User: How can a binder cover a broad patch of greasy side chains while also satisfying the polar loops around it? My target is a bacterial CinA C-terminal domain-containing protein, and I have a helical minibinder.

Target: MDAKEIAEILTAREKTVSVAEADTAGLIGYMLGAIPGSSKYFPGGVIAYTGGLKEKVLGVPADVSPTHGTVSSEMAKGMARGARELCGTDYAVSTTGVTGPAAGRAGLPIGTFWIGLSVKNGEDTAIEIHLDGTGMPASRRSPGCVSPIRERTGS

Starting binder: MKKKLSKKEKRKEIYEKLLETKEEILKAIFMLVMLFLAIVILENDDDDPPNKIEELKKQFKKLEEAIDKFFKFADEIAEIYEEEDEK

Model: It needs to shield nonpolar surface from water without burying polar groups unpaired. All the complexes here are models, and the binding outcomes are predictions drawn from them, not measurements.

User: What does L35D/I67Y do to the binder?

Model: Predicted binding is much stronger, and this becomes the working design. On helix 1, Leu35 only grazes target Met1, whereas Asp35 hydrogen-bonds to its backbone. On helix 2, Tyr67 keeps isoleucine's contact with target Leu131, adds Ile110, Gly111 and Phe113, and bonds to the Thr99 backbone. A hydroxyl-tipped ring plausibly suits this mixed surface, but the binder also shifts, and neither substitution is isolated.

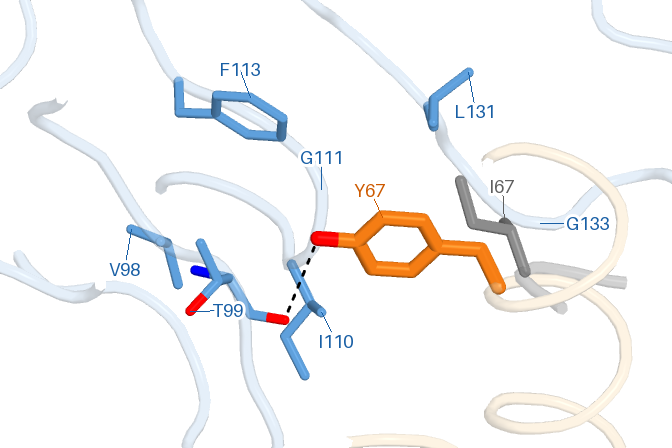
I67Y near target Thr99, Phe113 and Leu131, with the old side chain gray, the new one orange and target residues blue. Dashes in these pictures mark polar contacts in a single prediction; the text counts only contacts that most of the models share.

User: And M31H/V40N/Y81E?

Model: Computed binding holds level, so the working design stays. Binder His31 turns methionine's contact with target Met1 into a backbone hydrogen bond and touches Asp2. Asn40 meets target Leu117 as valine does, and position 81 has no lasting contact either way.

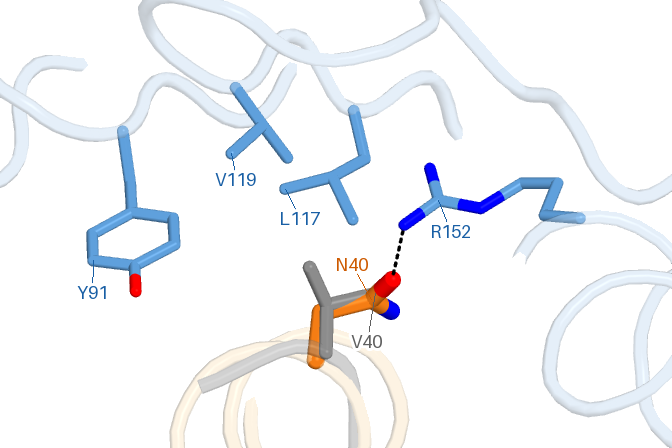
V40N beside target Tyr91 and Leu117.

User: What about I29A/F36Y/L63M?

Model: That is a large predicted loss. In the working design, Ile29 rests on target Thr99 and Phe113, Phe36 on target Leu117 and Ile127, and Leu63 on target Leu131. The variant cannot be placed reliably, so its contacts are unknown. Alanine may leave a cavity, but that is conjecture.

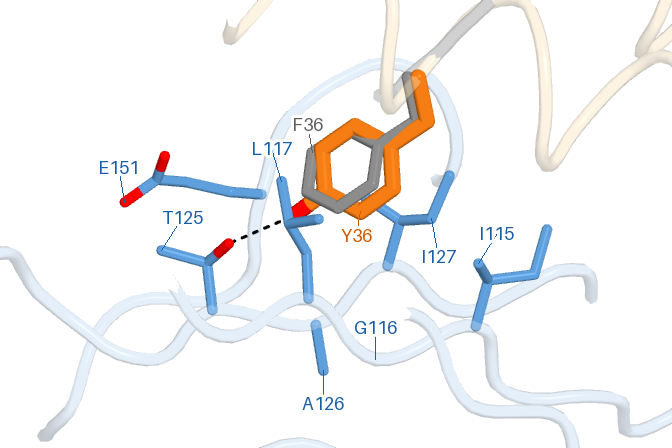
F36Y near target Ile115, Leu117 and Ile127.

User: How does F36Y/I53A fare?

Model: Predicted binding is essentially unchanged, and neither substitution is kept. Tyr36 retains phenylalanine's contacts and adds hydrogen bonds to target Thr125 and the Ala126 backbone, perhaps only repaying the cost of leaving water. Binder position 53 makes no consistent contact. This points to I29A or L63M in the previous loss.

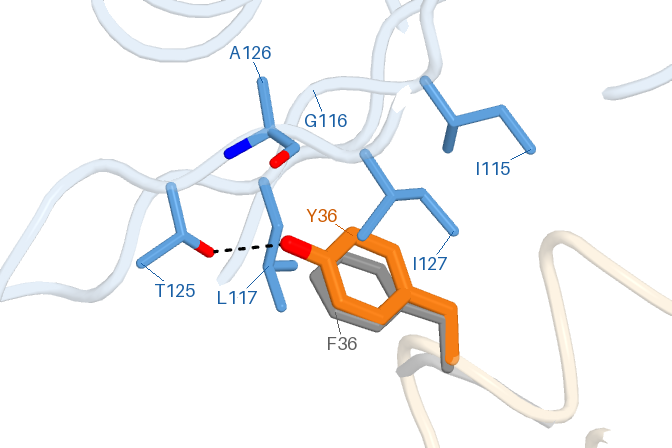
F36Y with target Thr125, Ala126 and Ile127.

User: What happens with K22H/K57E?

Model: Computed binding goes up, and both join the working design. Lys22 on helix 1 simply leans on target Pro101, while His22 also hydrogen-bonds to the backbone of target Thr99 and Gly100. Its compact polar ring seems to fit that loop. Binder position 57 has no stable partner in either model, so histidine is the likelier contributor, though it is not tested alone.

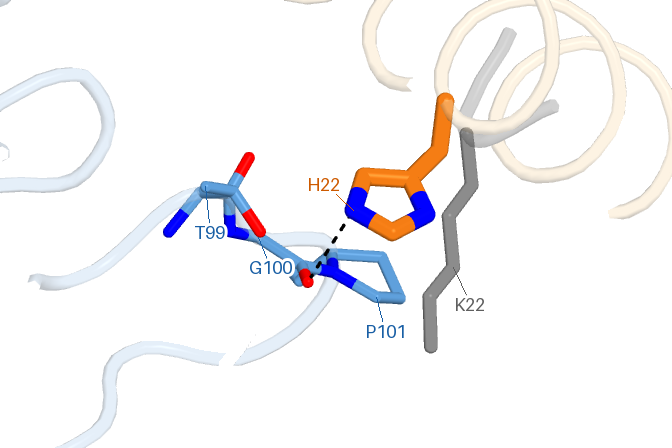
K22H beside target Thr99, Gly100 and Pro101.

User: And L37M/Y67L/F71E?

Model: This is expected to be a far weaker binder. Met37 loses leucine's contacts with target Ile6 and Tyr91. Leu67, lacking a hydroxyl, gives up the bond to target Thr99, and Glu71 touches target Leu131 in place of Ile110, Asp132 and Met136. The binder moves, and any of these losses could matter.

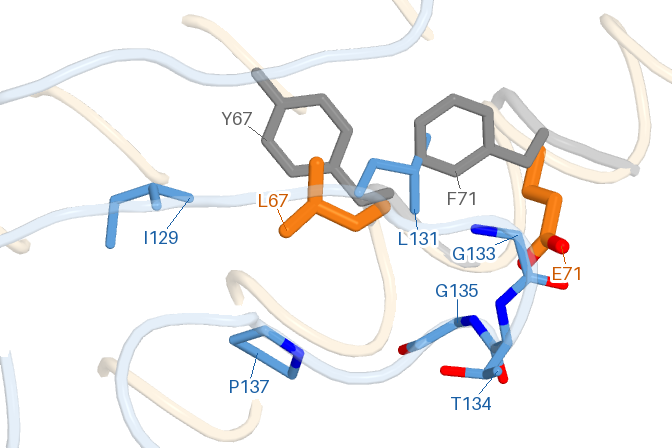
F71E and Y67L near target Leu131 and Gly133, with the old binder overlaid on the new pose.

User: What does L63V/Y67E give?

Model: Computed binding drops sharply. The shorter Val63 scarcely reaches leucine's partner, target Leu131. In a shifted complex, Glu67 finds new backbone hydrogen bonds but abandons target Thr99 and Phe113 and approaches Asp132. Lost packing and repulsion between negative charges probably outweigh the new bonds.

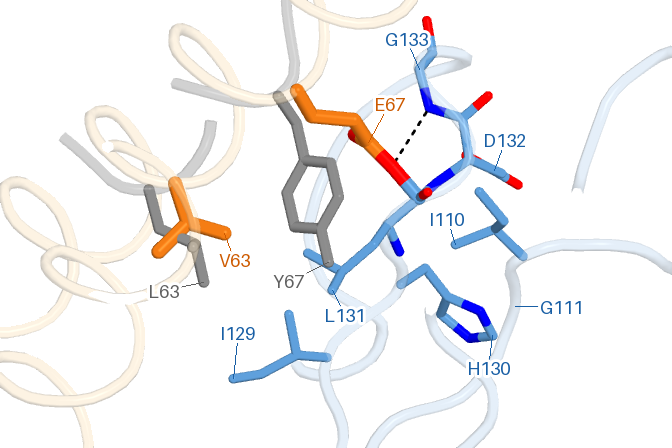
Y67E and L63V near target Ile129, Leu131 and Asp132.

User: How about F30R/V40M?

Model: The pair is computed to be unfavorable. Phe30 on helix 1 nestles among target Asp2, Ala3, Ile28, Met31 and Leu32, of which arginine retains only Met31. Met40 adds target Val119, apparently too little to offset putting a charge in a mostly oily pocket.

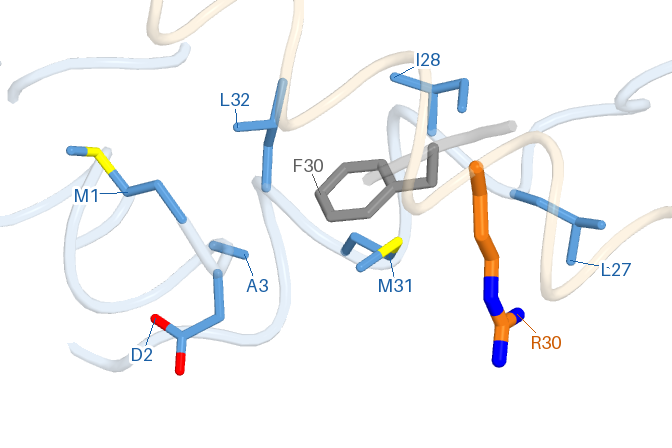
F30R among target Ile28, Met31 and Leu32.

User: And M31H/E82D?

Model: There is no clear predicted gain or loss, so neither is adopted. His31 again bonds to the target Met1 backbone, but binder Asp35 loses its packing there, possibly an even trade. Position 82 stays out of the interface.

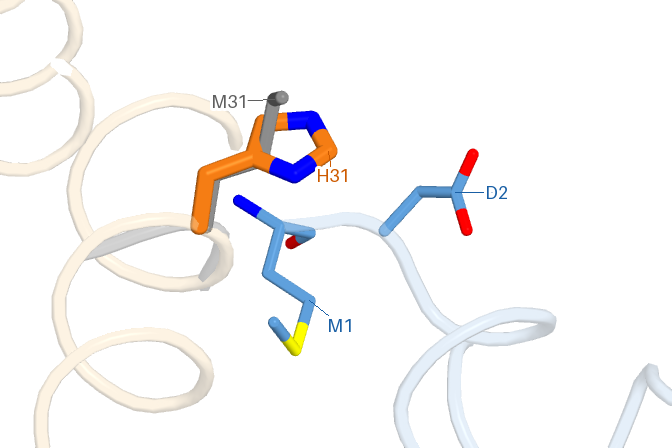
M31H beside target Met1 and Asp2.

User: What about M31H/F36Y/F60Y?

Model: Expected binding is about the same, leaving the working design as it is. His31 and Tyr36 add hydrogen bonds to target Met1 and Thr125, respectively, while Tyr60 on helix 2 covers target Ile129 and Leu131 just as phenylalanine does. Extra bonds need not help when water offers similar ones.

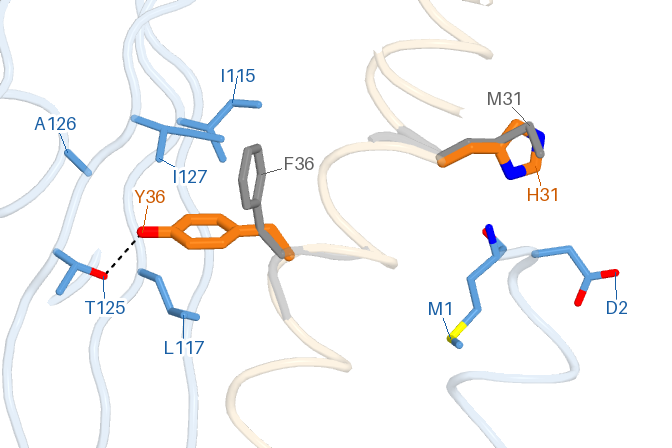
F36Y and M31H with target Met1, Thr125 and Ile127.

User: How does E64Q/Y67Q compare?

Model: Predicted binding is weaker. Gln64 trades contact with target Leu131 for a bond to the Asp132 backbone. Gln67 keeps only target Leu131 among tyrosine's partners, and as the binder shifts, its His22 loses its loop hydrogen bonds. Glutamine is neutral, suggesting that the missing ring matters even without charge repulsion.

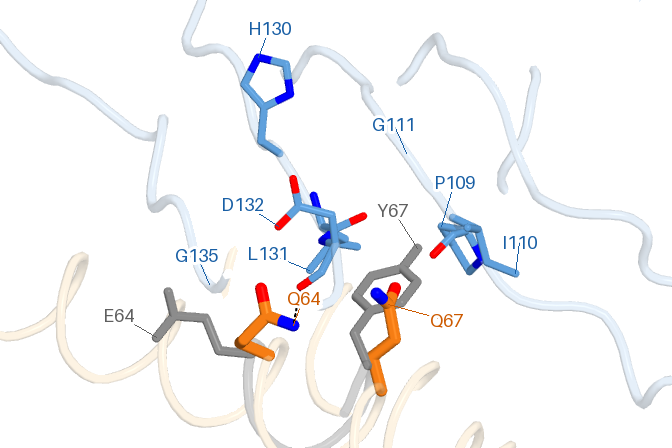
Y67Q and E64Q near target Gly111, Leu131 and Asp132.

User: And K27V/F36Y?

Model: Computed binding hardly moves, and the pair is set aside. Binder position 27 only brushes target Leu27, whether lysine or valine. Tyr36 again bonds to target Thr125 and Ala126 without evident benefit.

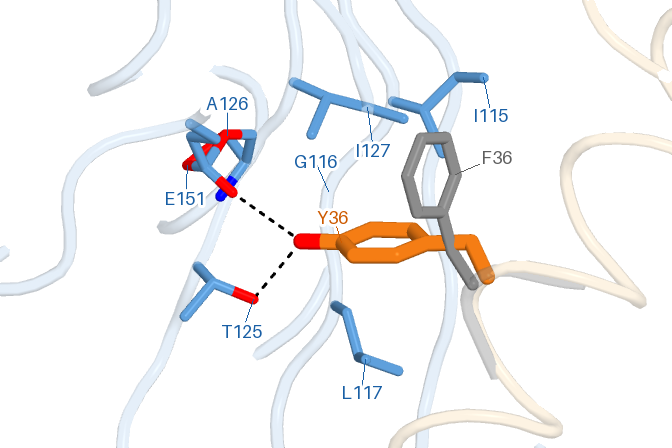
F36Y near target Leu117, Thr125 and Ala126.

User: What does M31H/L56F/Y81E do?

Model: It brings a predicted gain and becomes the working design. Leu56 on helix 2 has no persistent contact, but the larger Phe56 reaches target Ile127, Pro148 and Ile149. His31 makes its usual bond to target Met1, and Glu81 remains unengaged. Both appear in earlier neutral designs, so the ring's added nonpolar burial is the likeliest explanation.

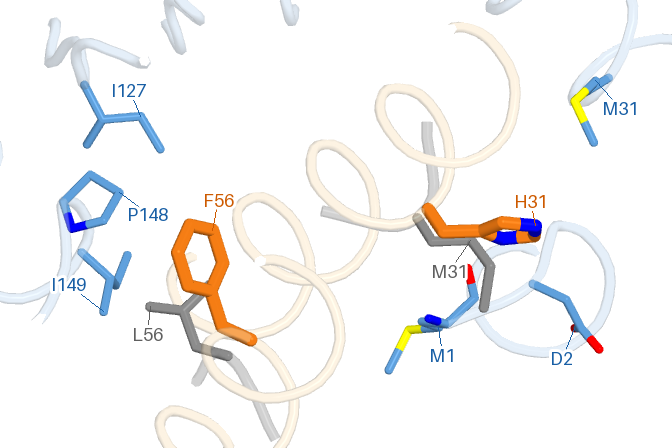
M31H and L56F with target Met1, Ile127, Pro148 and Ile149.

User: What about L26E/A74N?

Model: Predicted binding stays similar, and neither is carried forward. Glu26 keeps leucine's contact with target Leu27 but loses Thr24, while binder position 74 has no regular partner. Elsewhere, the binder's His22 loses contacts and its Tyr67 gains some, which may balance.

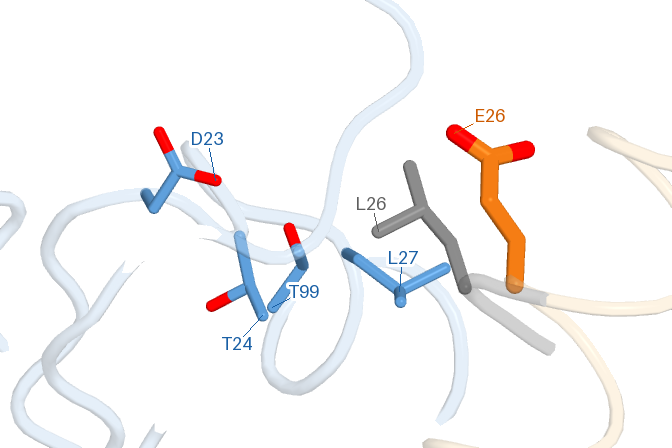
L26E beside target Thr24 and Leu27.

User: And K52P/F60Y/F71V?

Model: Computed binding goes down. Phe71 lies against target Ile110, Asp132 and Gly133, a surface the small Val71 only skims. Tyr60 gains a bond to the target His130 backbone but loses Leu131. Pro52 replaces an unengaged lysine and makes little contact itself. Reduced packing is a plausible cause, though proline could also disturb helix 2.

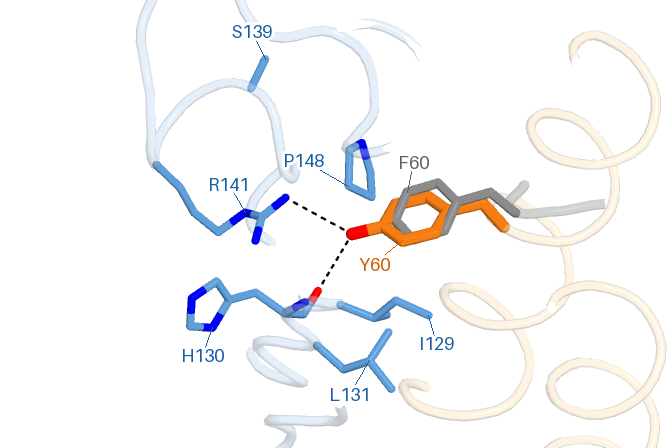
F60Y near target Ile129, His130 and Pro148.

User: Which design comes out best overall?

Model: The one carrying K22H/M31H/L35D/L56F/K57E/I67Y/Y81E, which is expected to be a much stronger binder than the start.

Final binder: MKKKLSKKEKRKEIYEKLLETHEEILKAIFHLVMDFLAIVILENDDDDPPNKIEEFEKQFKKLEEAYDKFFKFADEIAEIEEEEDEK

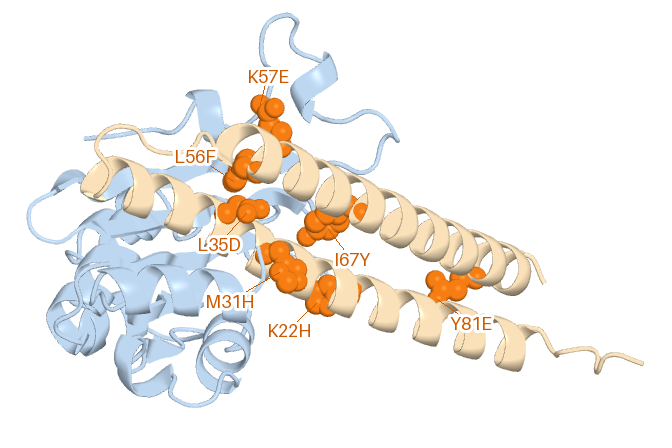
The final complex, with the target pale blue, the binder pale orange and the substituted side chains as orange spheres.

User: So what does this target want from a binder?

Model: The predictions favor a broad nonpolar face spread over both helices. On binder helix 1, Ile29, Phe30, Val33, Phe36 and Leu37 cover the target's hydrophobic strands and helices. On helix 2, aromatic residues at 56, 60 and 71, with Leu63, extend that face toward target Ile149, Leu131 and Ile110.

At the rim, they favor polar rings that both pack and bond to backbone: binder Tyr67 at target Thr99, and binder His22 at target Gly100. In the final model, binder Asp35 also bonds to target Met1, and binder Glu43, Asp46 and Glu57 pair with target Arg152, Arg13 and Arg150, although their individual worth is untested.

The predictions disfavor designs that remove the rings at binder positions 30, 67 or 71, shrink 29 or 63, or bring an acid near target Asp132, with the caution that these changes all come in combinations. Extra hydrogen bonds from positions 31 and 36 appear merely tolerated, so polar contacts look most promising where they preserve or extend the packing.